The nanobody covered a largely helical, acid-rich surface of 6-carboxy-5,6,7,8-tetrahydropterin synthase from Clostridium, along with the adjoining loops. All structures and binding outcomes described here were computed, not measured.

Target sequence: MNTYYKFKFYINGRHSVTFGTNKSNIHPHTWEVVLIMKTKLDEEVNFTIFEKKLEEYFSNYEGKYLNELDEFIDINPTMENMGKILCEDIKALVDDEVLILKKIEISENPMRTYIIETI

Starting nanobody: EVQLQASGGGFVQPGGSLRLSCAASGYTNGYLLMGWFRQAPGKEREFVSAINIYNSSKTYYADSVKGRFTISRDNSKNTVYLQMNSLRAEDTATYYCAPLHLRSISSSTVRVKYWGQGTQVTVSS

Predicted structure:
Amino acid sequence: MNTYYKFKFYINGRHSVTFGTNKSNIHPHTWEVVLIMKTKLDEEVNFTIFEKKLEEYFSNYEGKYLNELDEFIDINPTMENMGKILCEDIKALVDDEVLILKKIEISENPMRTYIIETI
Amino acid sequence: EVQLQASGGGFVQPGGSLRLSCAASGYTNGYLLMGWFRQAPGKEREFVSAINIYNSSKTYYADSVKGRFTISRDNSKNTVYLQMNSLRAEDTATYYCAPLHLRSISSSTVRVKYWGQGTQVTVSS
Repeated sequence: MNTYYKFKFYINGRHSVTFGTNKSNIHPHTWEVVLIMKTKLDEEVNFTIFEKKLEEYFSNYEGKYLNELDEFIDINPTMENMGKILCEDIKALVDDEVLILKKIEISENPMRTYIIETI
Repeated sequence: EVQLQASGGGFVQPGGSLRLSCAASGYTNGYLLMGWFRQAPGKEREFVSAINIYNSSKTYYADSVKGRFTISRDNSKNTVYLQMNSLRAEDTATYYCAPLHLRSISSSTVRVKYWGQGTQVTVSS
């Protein structure tokens, strides 16, 4: 039997994205970010500390125009690229002796979710 | 606005030690790391070390300093330290601290938006 923890966060922000030569207008989204985590050692985890770290990390994006963030100066701020950046940052943020990020899902509307499974 | 103050430089003999400090104020969210860079006269600025400010067990070192330098962070003071041991003449440089994104470490192109004042480290007999 495999068990996982699901954490759900929301980011309110704005972005403009480029497709070929066309750049969209600046528009808002509420991105839903879902994290699937596994504990390494069947030990009790202090989820309050972990959740606070993630809230602090996600505040980096909250209320922001993503295109102005240093992370996106040379990166088209699509949901997919945002998801890739979040994945790598959160992997580095978590204590990999206690929690392992298994999957991240990012969505800007309920019909479509971009999913990254870690190896 | 981010303001970065690097301090702790000085003159030291080869084999000696120094501890550098970097105090940040007005630090904006959006950076996972705080890092140290150095620039010797006539050379390009190069990466030295970085620490993850959300998980201080995650540290990064240039090959040239591994085993001699140790980066650490004091959460209560929002201060990052670089303990430099077994100093060599080739460590002589101006040392800078800067906030970084994680991908800046894995890229051949280091992107730093906010440079503070540097602190001079001189290793000489």

Residues were numbered sequentially along each chain, without an antibody scheme. Mutated residues belong to the binder and their contact partners to the target. Each mutant was built from and compared with the working design, the best up to that point.

The first mutant combined Y54W in CDR2 with R103H and R111L in CDR3. Tyr54 had lain against Glu56, Tyr57 and Leu93, Arg103 had hydrogen-bonded to the Glu71 backbone, and Arg111 had formed a salt bridge with Asp74. Predicted binding was far weaker, and no reliable pose emerged. Removing two positive charges beside an acidic loop was a plausible cause.

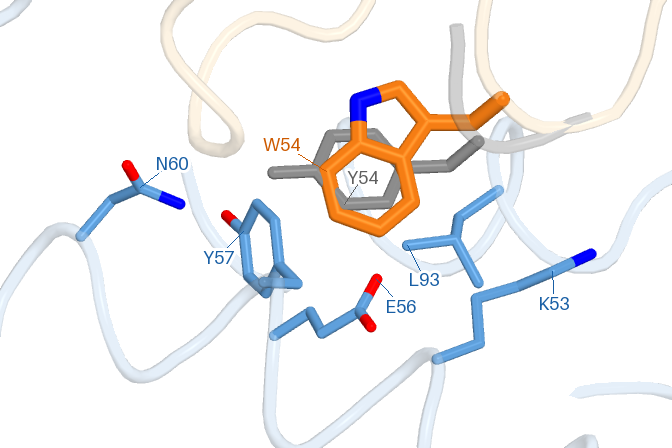
Y54W near target Lys53, Glu56, Tyr57 and Leu93, with the old side chain gray, the new one orange and target residues blue. The close-ups each come from a single predicted structure, whose polar contacts are dashed; the discussion ignores those that don't recur across predictions.

The next mutant carried T28D and L32I in CDR1, plus S104D in CDR3. Of the old residues, only Leu32 made steady contact, with Tyr57 and Asp89. With these mutations, the nanobody became a tighter binder in the prediction. Ile32 kept the same partners, Asp104 made no steady contact, and Asp28 sat near the like-charged Asp70, so the contacts did not explain the gain. This became the working design.

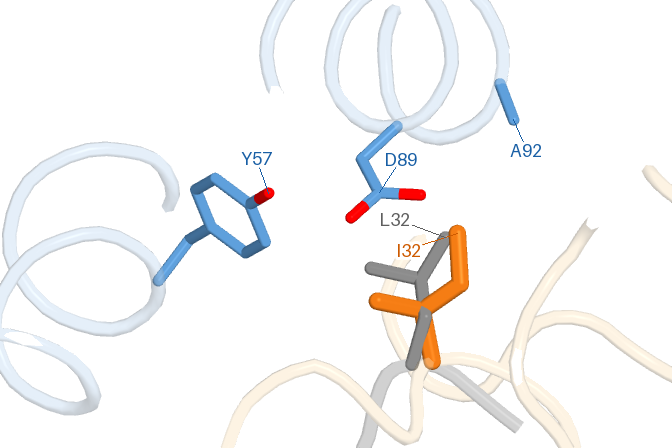
L32I beside target Tyr57, Asp89 and Ala92.

N29S and G30T changed neighboring CDR1 residues. Asn29 had rested on Asn60, while Gly30 only grazed Glu71 and Asp89. The mutant showed improved predicted binding. Ser29 hydrogen-bonded to Asn60, and Thr30 packed against Asn60, Tyr61 and Leu69. A small hydroxyl side chain probably suited the target's amide, while threonine filled space that glycine had left open. Both mutations were carried forward.

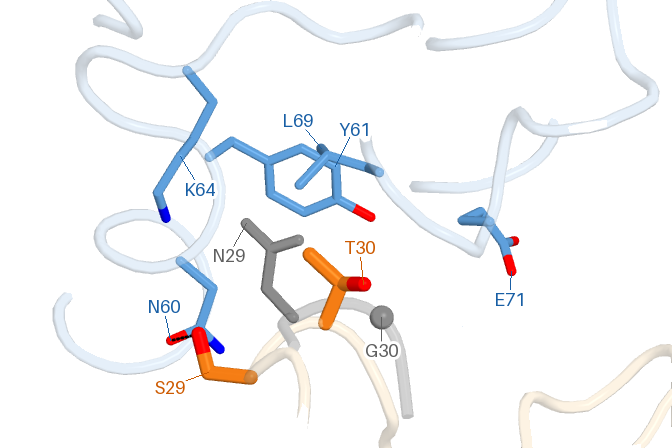
N29S and G30T near target Asn60, Tyr61, Leu69 and Glu71.

D28S, L102V and S106G came next. Asp28 now lay against Asp70 and bonded to its backbone, Leu102 packed on Glu88, and Ser106 had no steady partner. The mutant was expected to bind far more weakly. Ser28 and Val102 only brushed the target, and binder residues Asn55 and Arg103 also lost contacts. The interface appeared to loosen broadly, with no single mutation identifiable as the cause.

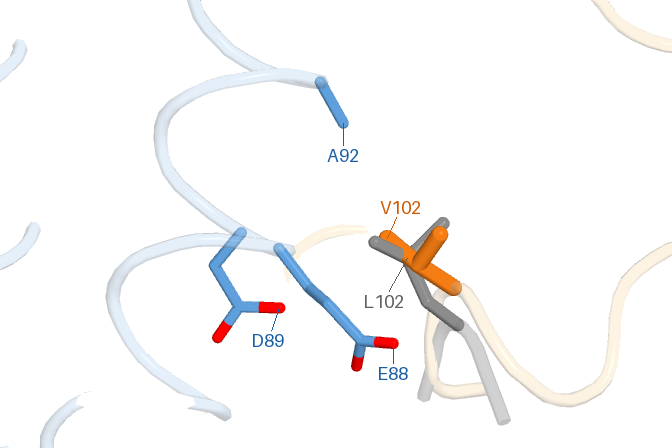
L102V beside target Glu88, Asp89 and Ala92.

N55Q in CDR2 was paired with V112I in CDR3. Asn55 had touched Leu93 and bonded to the Val94 backbone, whereas Val112 had no steady partner. Once both were introduced, modelled binding became much weaker. No dependable pose remained to show why such conservative changes cost so much.

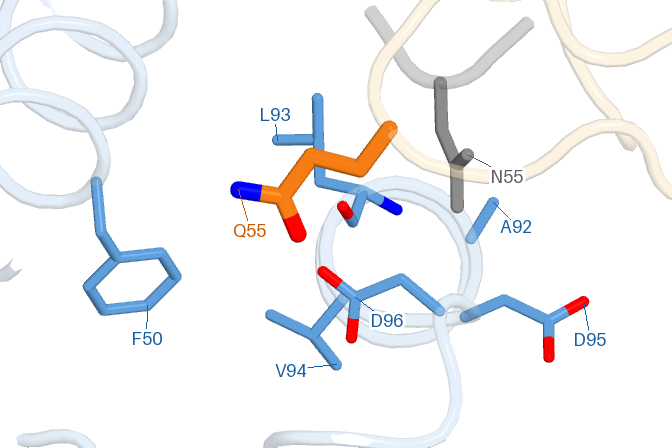
N55Q near target Leu93, Val94, Asp95 and Asp96.

T30L, L102H and R111Q replaced the threonine against Asn60, Tyr61 and Leu69, the leucine on Glu88, and the arginine paired with Asp74. This mutant showed sharply reduced predicted binding and could not be placed with confidence. Neutral glutamine could not form the salt bridge, and leucine may have crowded the space around position 30.

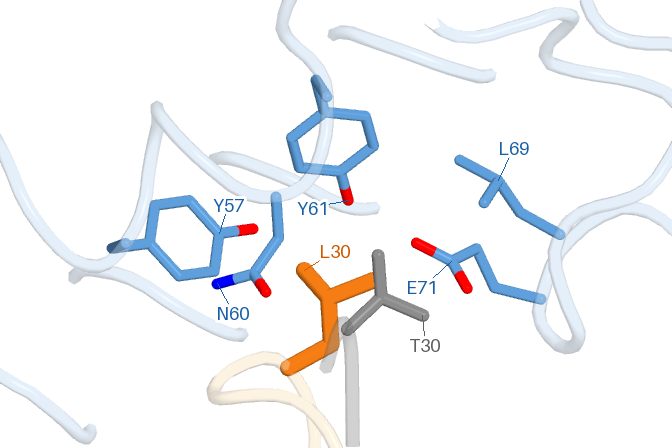
T30L among target Tyr57, Asn60, Tyr61 and Leu69.

S29R, Y31N and I32Y all fell in CDR1. Ser29 and Tyr31 had hydrogen-bonded to Asn60 and Asp70, respectively, and Ile32 had packed on Tyr57 and Asp89. Far weaker binding was predicted, with no credible pose. Arginine and tyrosine may have been too bulky, and the shorter Asn31 may not have reached Asp70.

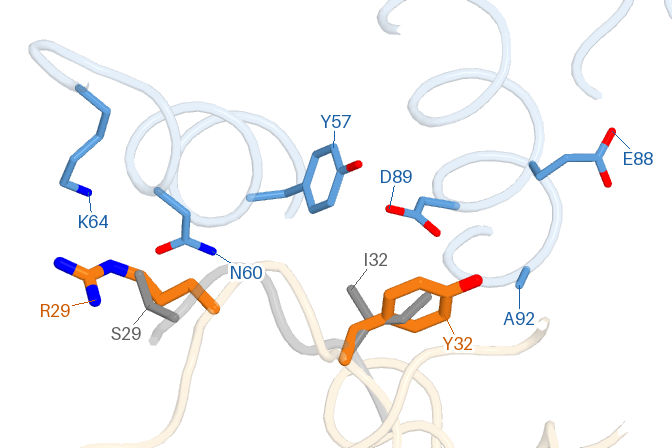
S29R and I32Y laid onto the earlier pose, near target Tyr57, Asn60 and Asp89.

N52A and L102Y altered a CDR2 asparagine that lightly touched Ala92 and Leu93, and the leucine on Glu88. The pair made the nanobody a much weaker binder by computation, leaving its position unresolved. An aromatic ring at 102 may have fitted poorly against the helix, although its effect was not isolated.

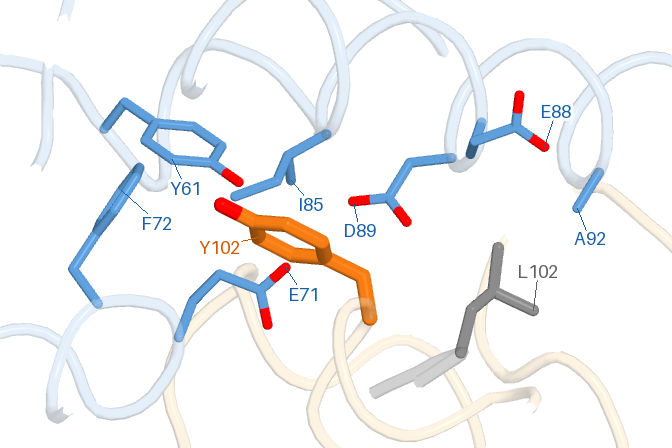
L102Y laid onto the earlier pose, near target Ile85, Glu88, Asp89 and Ala92.

Y54A, L102K and R111G were then combined. Tyr54 had packed on Glu56, Tyr57 and Leu93 and bonded to Lys53 and Asn60, while Leu102 met Glu88 and Arg111 met Asp74. The mutant showed greatly reduced computed binding, without a trustworthy pose. Any attraction between Lys102 and Glu88 apparently failed to offset the loss of the ring and the salt bridge.

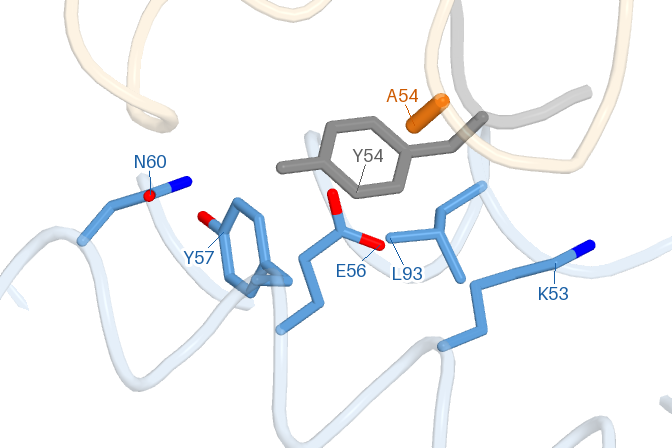
Y54A laid onto the earlier pose, beside target Glu56, Tyr57, Asn60 and Leu93.

N52T, Y54L and R103Q changed the asparagine near Ala92, the same tyrosine, and an arginine that engaged Glu71, Asp74 and Ile75. Binding was expected to be far weaker, and no convincing complex formed. Leucine lacked the flat aromatic face and glutamine the positive charge, so either could have contributed.

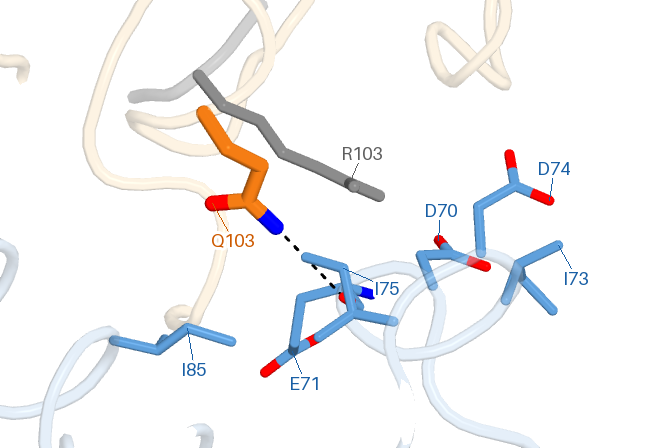
R103Q near target Glu71, Asp74 and Ile75.

I32L and Y54F reshaped the side chain on Tyr57 and Asp89 and removed the hydroxyl from the ring near Asn60. Together they produced a weaker binder in the model. Leu32 retained only Asp89 and Phe54 only Leu93, while binder residues Asp28 and Ser29 also lost contacts. Both mutated residues had left Tyr57, suggesting poorer seating on that helix.

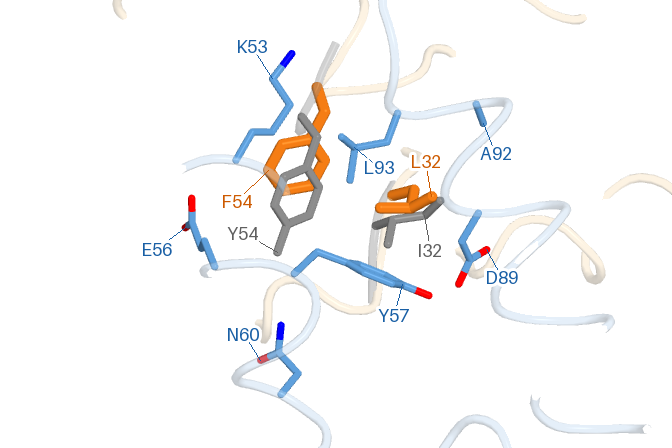
Y54F and I32L near target Tyr57, Asn60, Asp89 and Leu93.

R111Y and Y114F replaced the CDR3 arginine paired with Asp74 and a tyrosine that just reached Asp70. The mutant showed much poorer predicted binding and no reliable pose. Because Tyr114 had made so little contact, the lost salt bridge was the likelier cause.

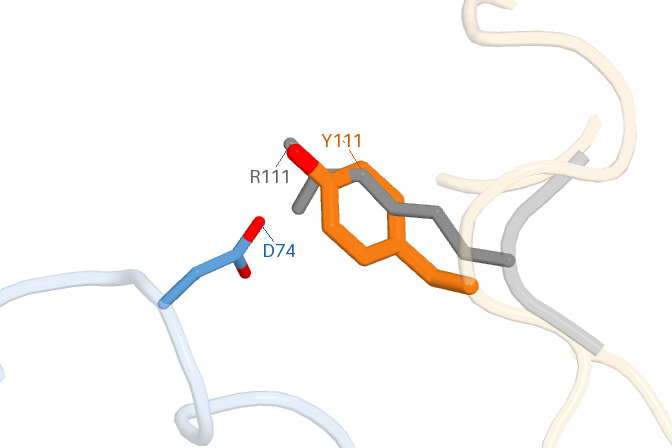
R111Y laid onto the earlier pose, beside target Asp74.

D28L, Y54W and K113Y altered the aspartate against Asp70, the tyrosine across Glu56, Tyr57 and Leu93, and a CDR3 lysine salt-bridged to Asp70. The prediction was for far weaker binding. Trp54 kept that packing but lost the Asn60 bond, Leu28 made no steady contact, and Tyr113 rested on Asp70 and Ile73. Added packing seemed a poor substitute for polar contacts with the acidic loop.

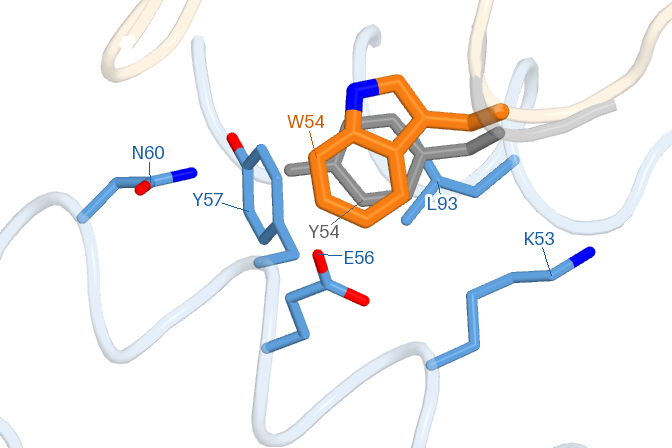
Y54W against target Lys53, Glu56, Tyr57 and Leu93.

N52L and Y54F changed the asparagine skimming Ala92 and Leu93 and the tyrosine bonded to Lys53 and Asn60. Modelled binding became neither clearly tighter nor weaker. Leu52 packed on Ala92 and Leu93, and Phe54 held Glu56, Tyr57 and Leu93 without the hydrogen bonds. New nonpolar contact may have balanced that loss, and the working design was retained.

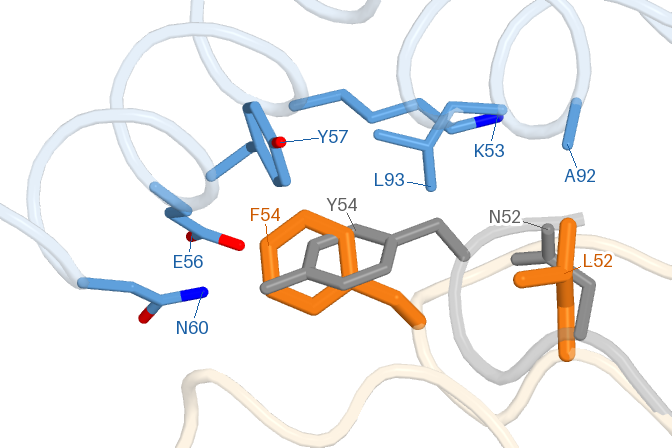
Y54F and N52L near target Glu56, Tyr57, Ala92 and Leu93.

N55Q and L102V were combined, lengthening the side chain at Leu93 and Val94 and shortening the one on Glu88. The mutant showed improved predicted binding and became the working design. Gln55 reached Asp95, Val102 stayed on Glu88, and binder Asp28 moved from Asp70 to Asn60, probably easing charge repulsion. Both mutations had appeared in much weaker mutants, so those losses presumably reflected the accompanying mutations or the particular combinations.

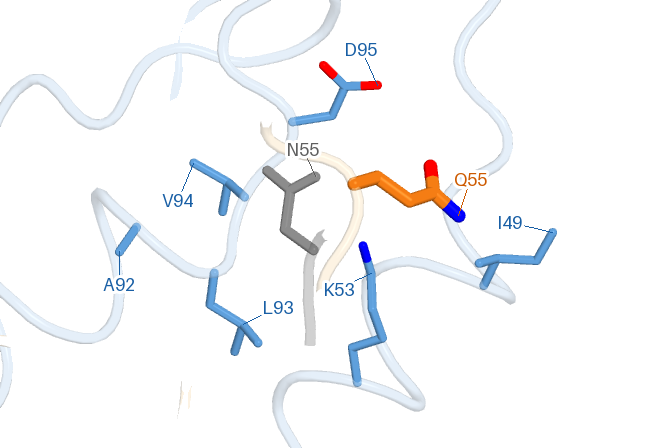
N55Q near target Lys53, Leu93, Val94 and Asp95.

This was the best design overall, carrying T28D, N29S, G30T, L32I, N55Q, L102V and S104D. Its predicted binding far exceeded that of the start, although the modelled interface was only moderately confident.

Final nanobody: EVQLQASGGGFVQPGGSLRLSCAASGYDSTYILMGWFRQAPGKEREFVSAINIYQSSKTYYADSVKGRFTISRDNSKNTVYLQMNSLRAEDTATYYCAPLHVRDISSSTVRVKYWGQGTQVTVSS

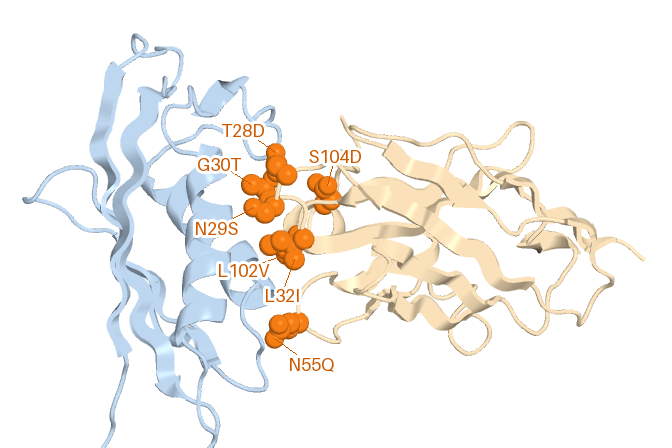
The final complex, with the target pale blue, the binder pale orange and side chains differing from the start as orange spheres.

The predictions favored positive charge against the target's acidic loop, with binder Arg103 and Arg111 at Asp74 and Lys113 at Asp70, alongside the hydrogen bond from Tyr31 to Asp70. Every mutant replacing one of these fared much worse, though each carried other mutations too. Around target Asn60 and Tyr61, small polar residues were preferred, namely binder Ser29 and Thr30. The helix bearing Glu88, Ala92 and Leu93 suited compact aliphatic residues at binder positions 32 and 102 and a ring at 54, best supported as tyrosine, with Gln55 extending to target Asp95. The predictions argued against neutralizing the basic CDR3 residues, adding bulk at 29, 30, 32 or 102, or replacing Tyr54 with a nonaromatic residue.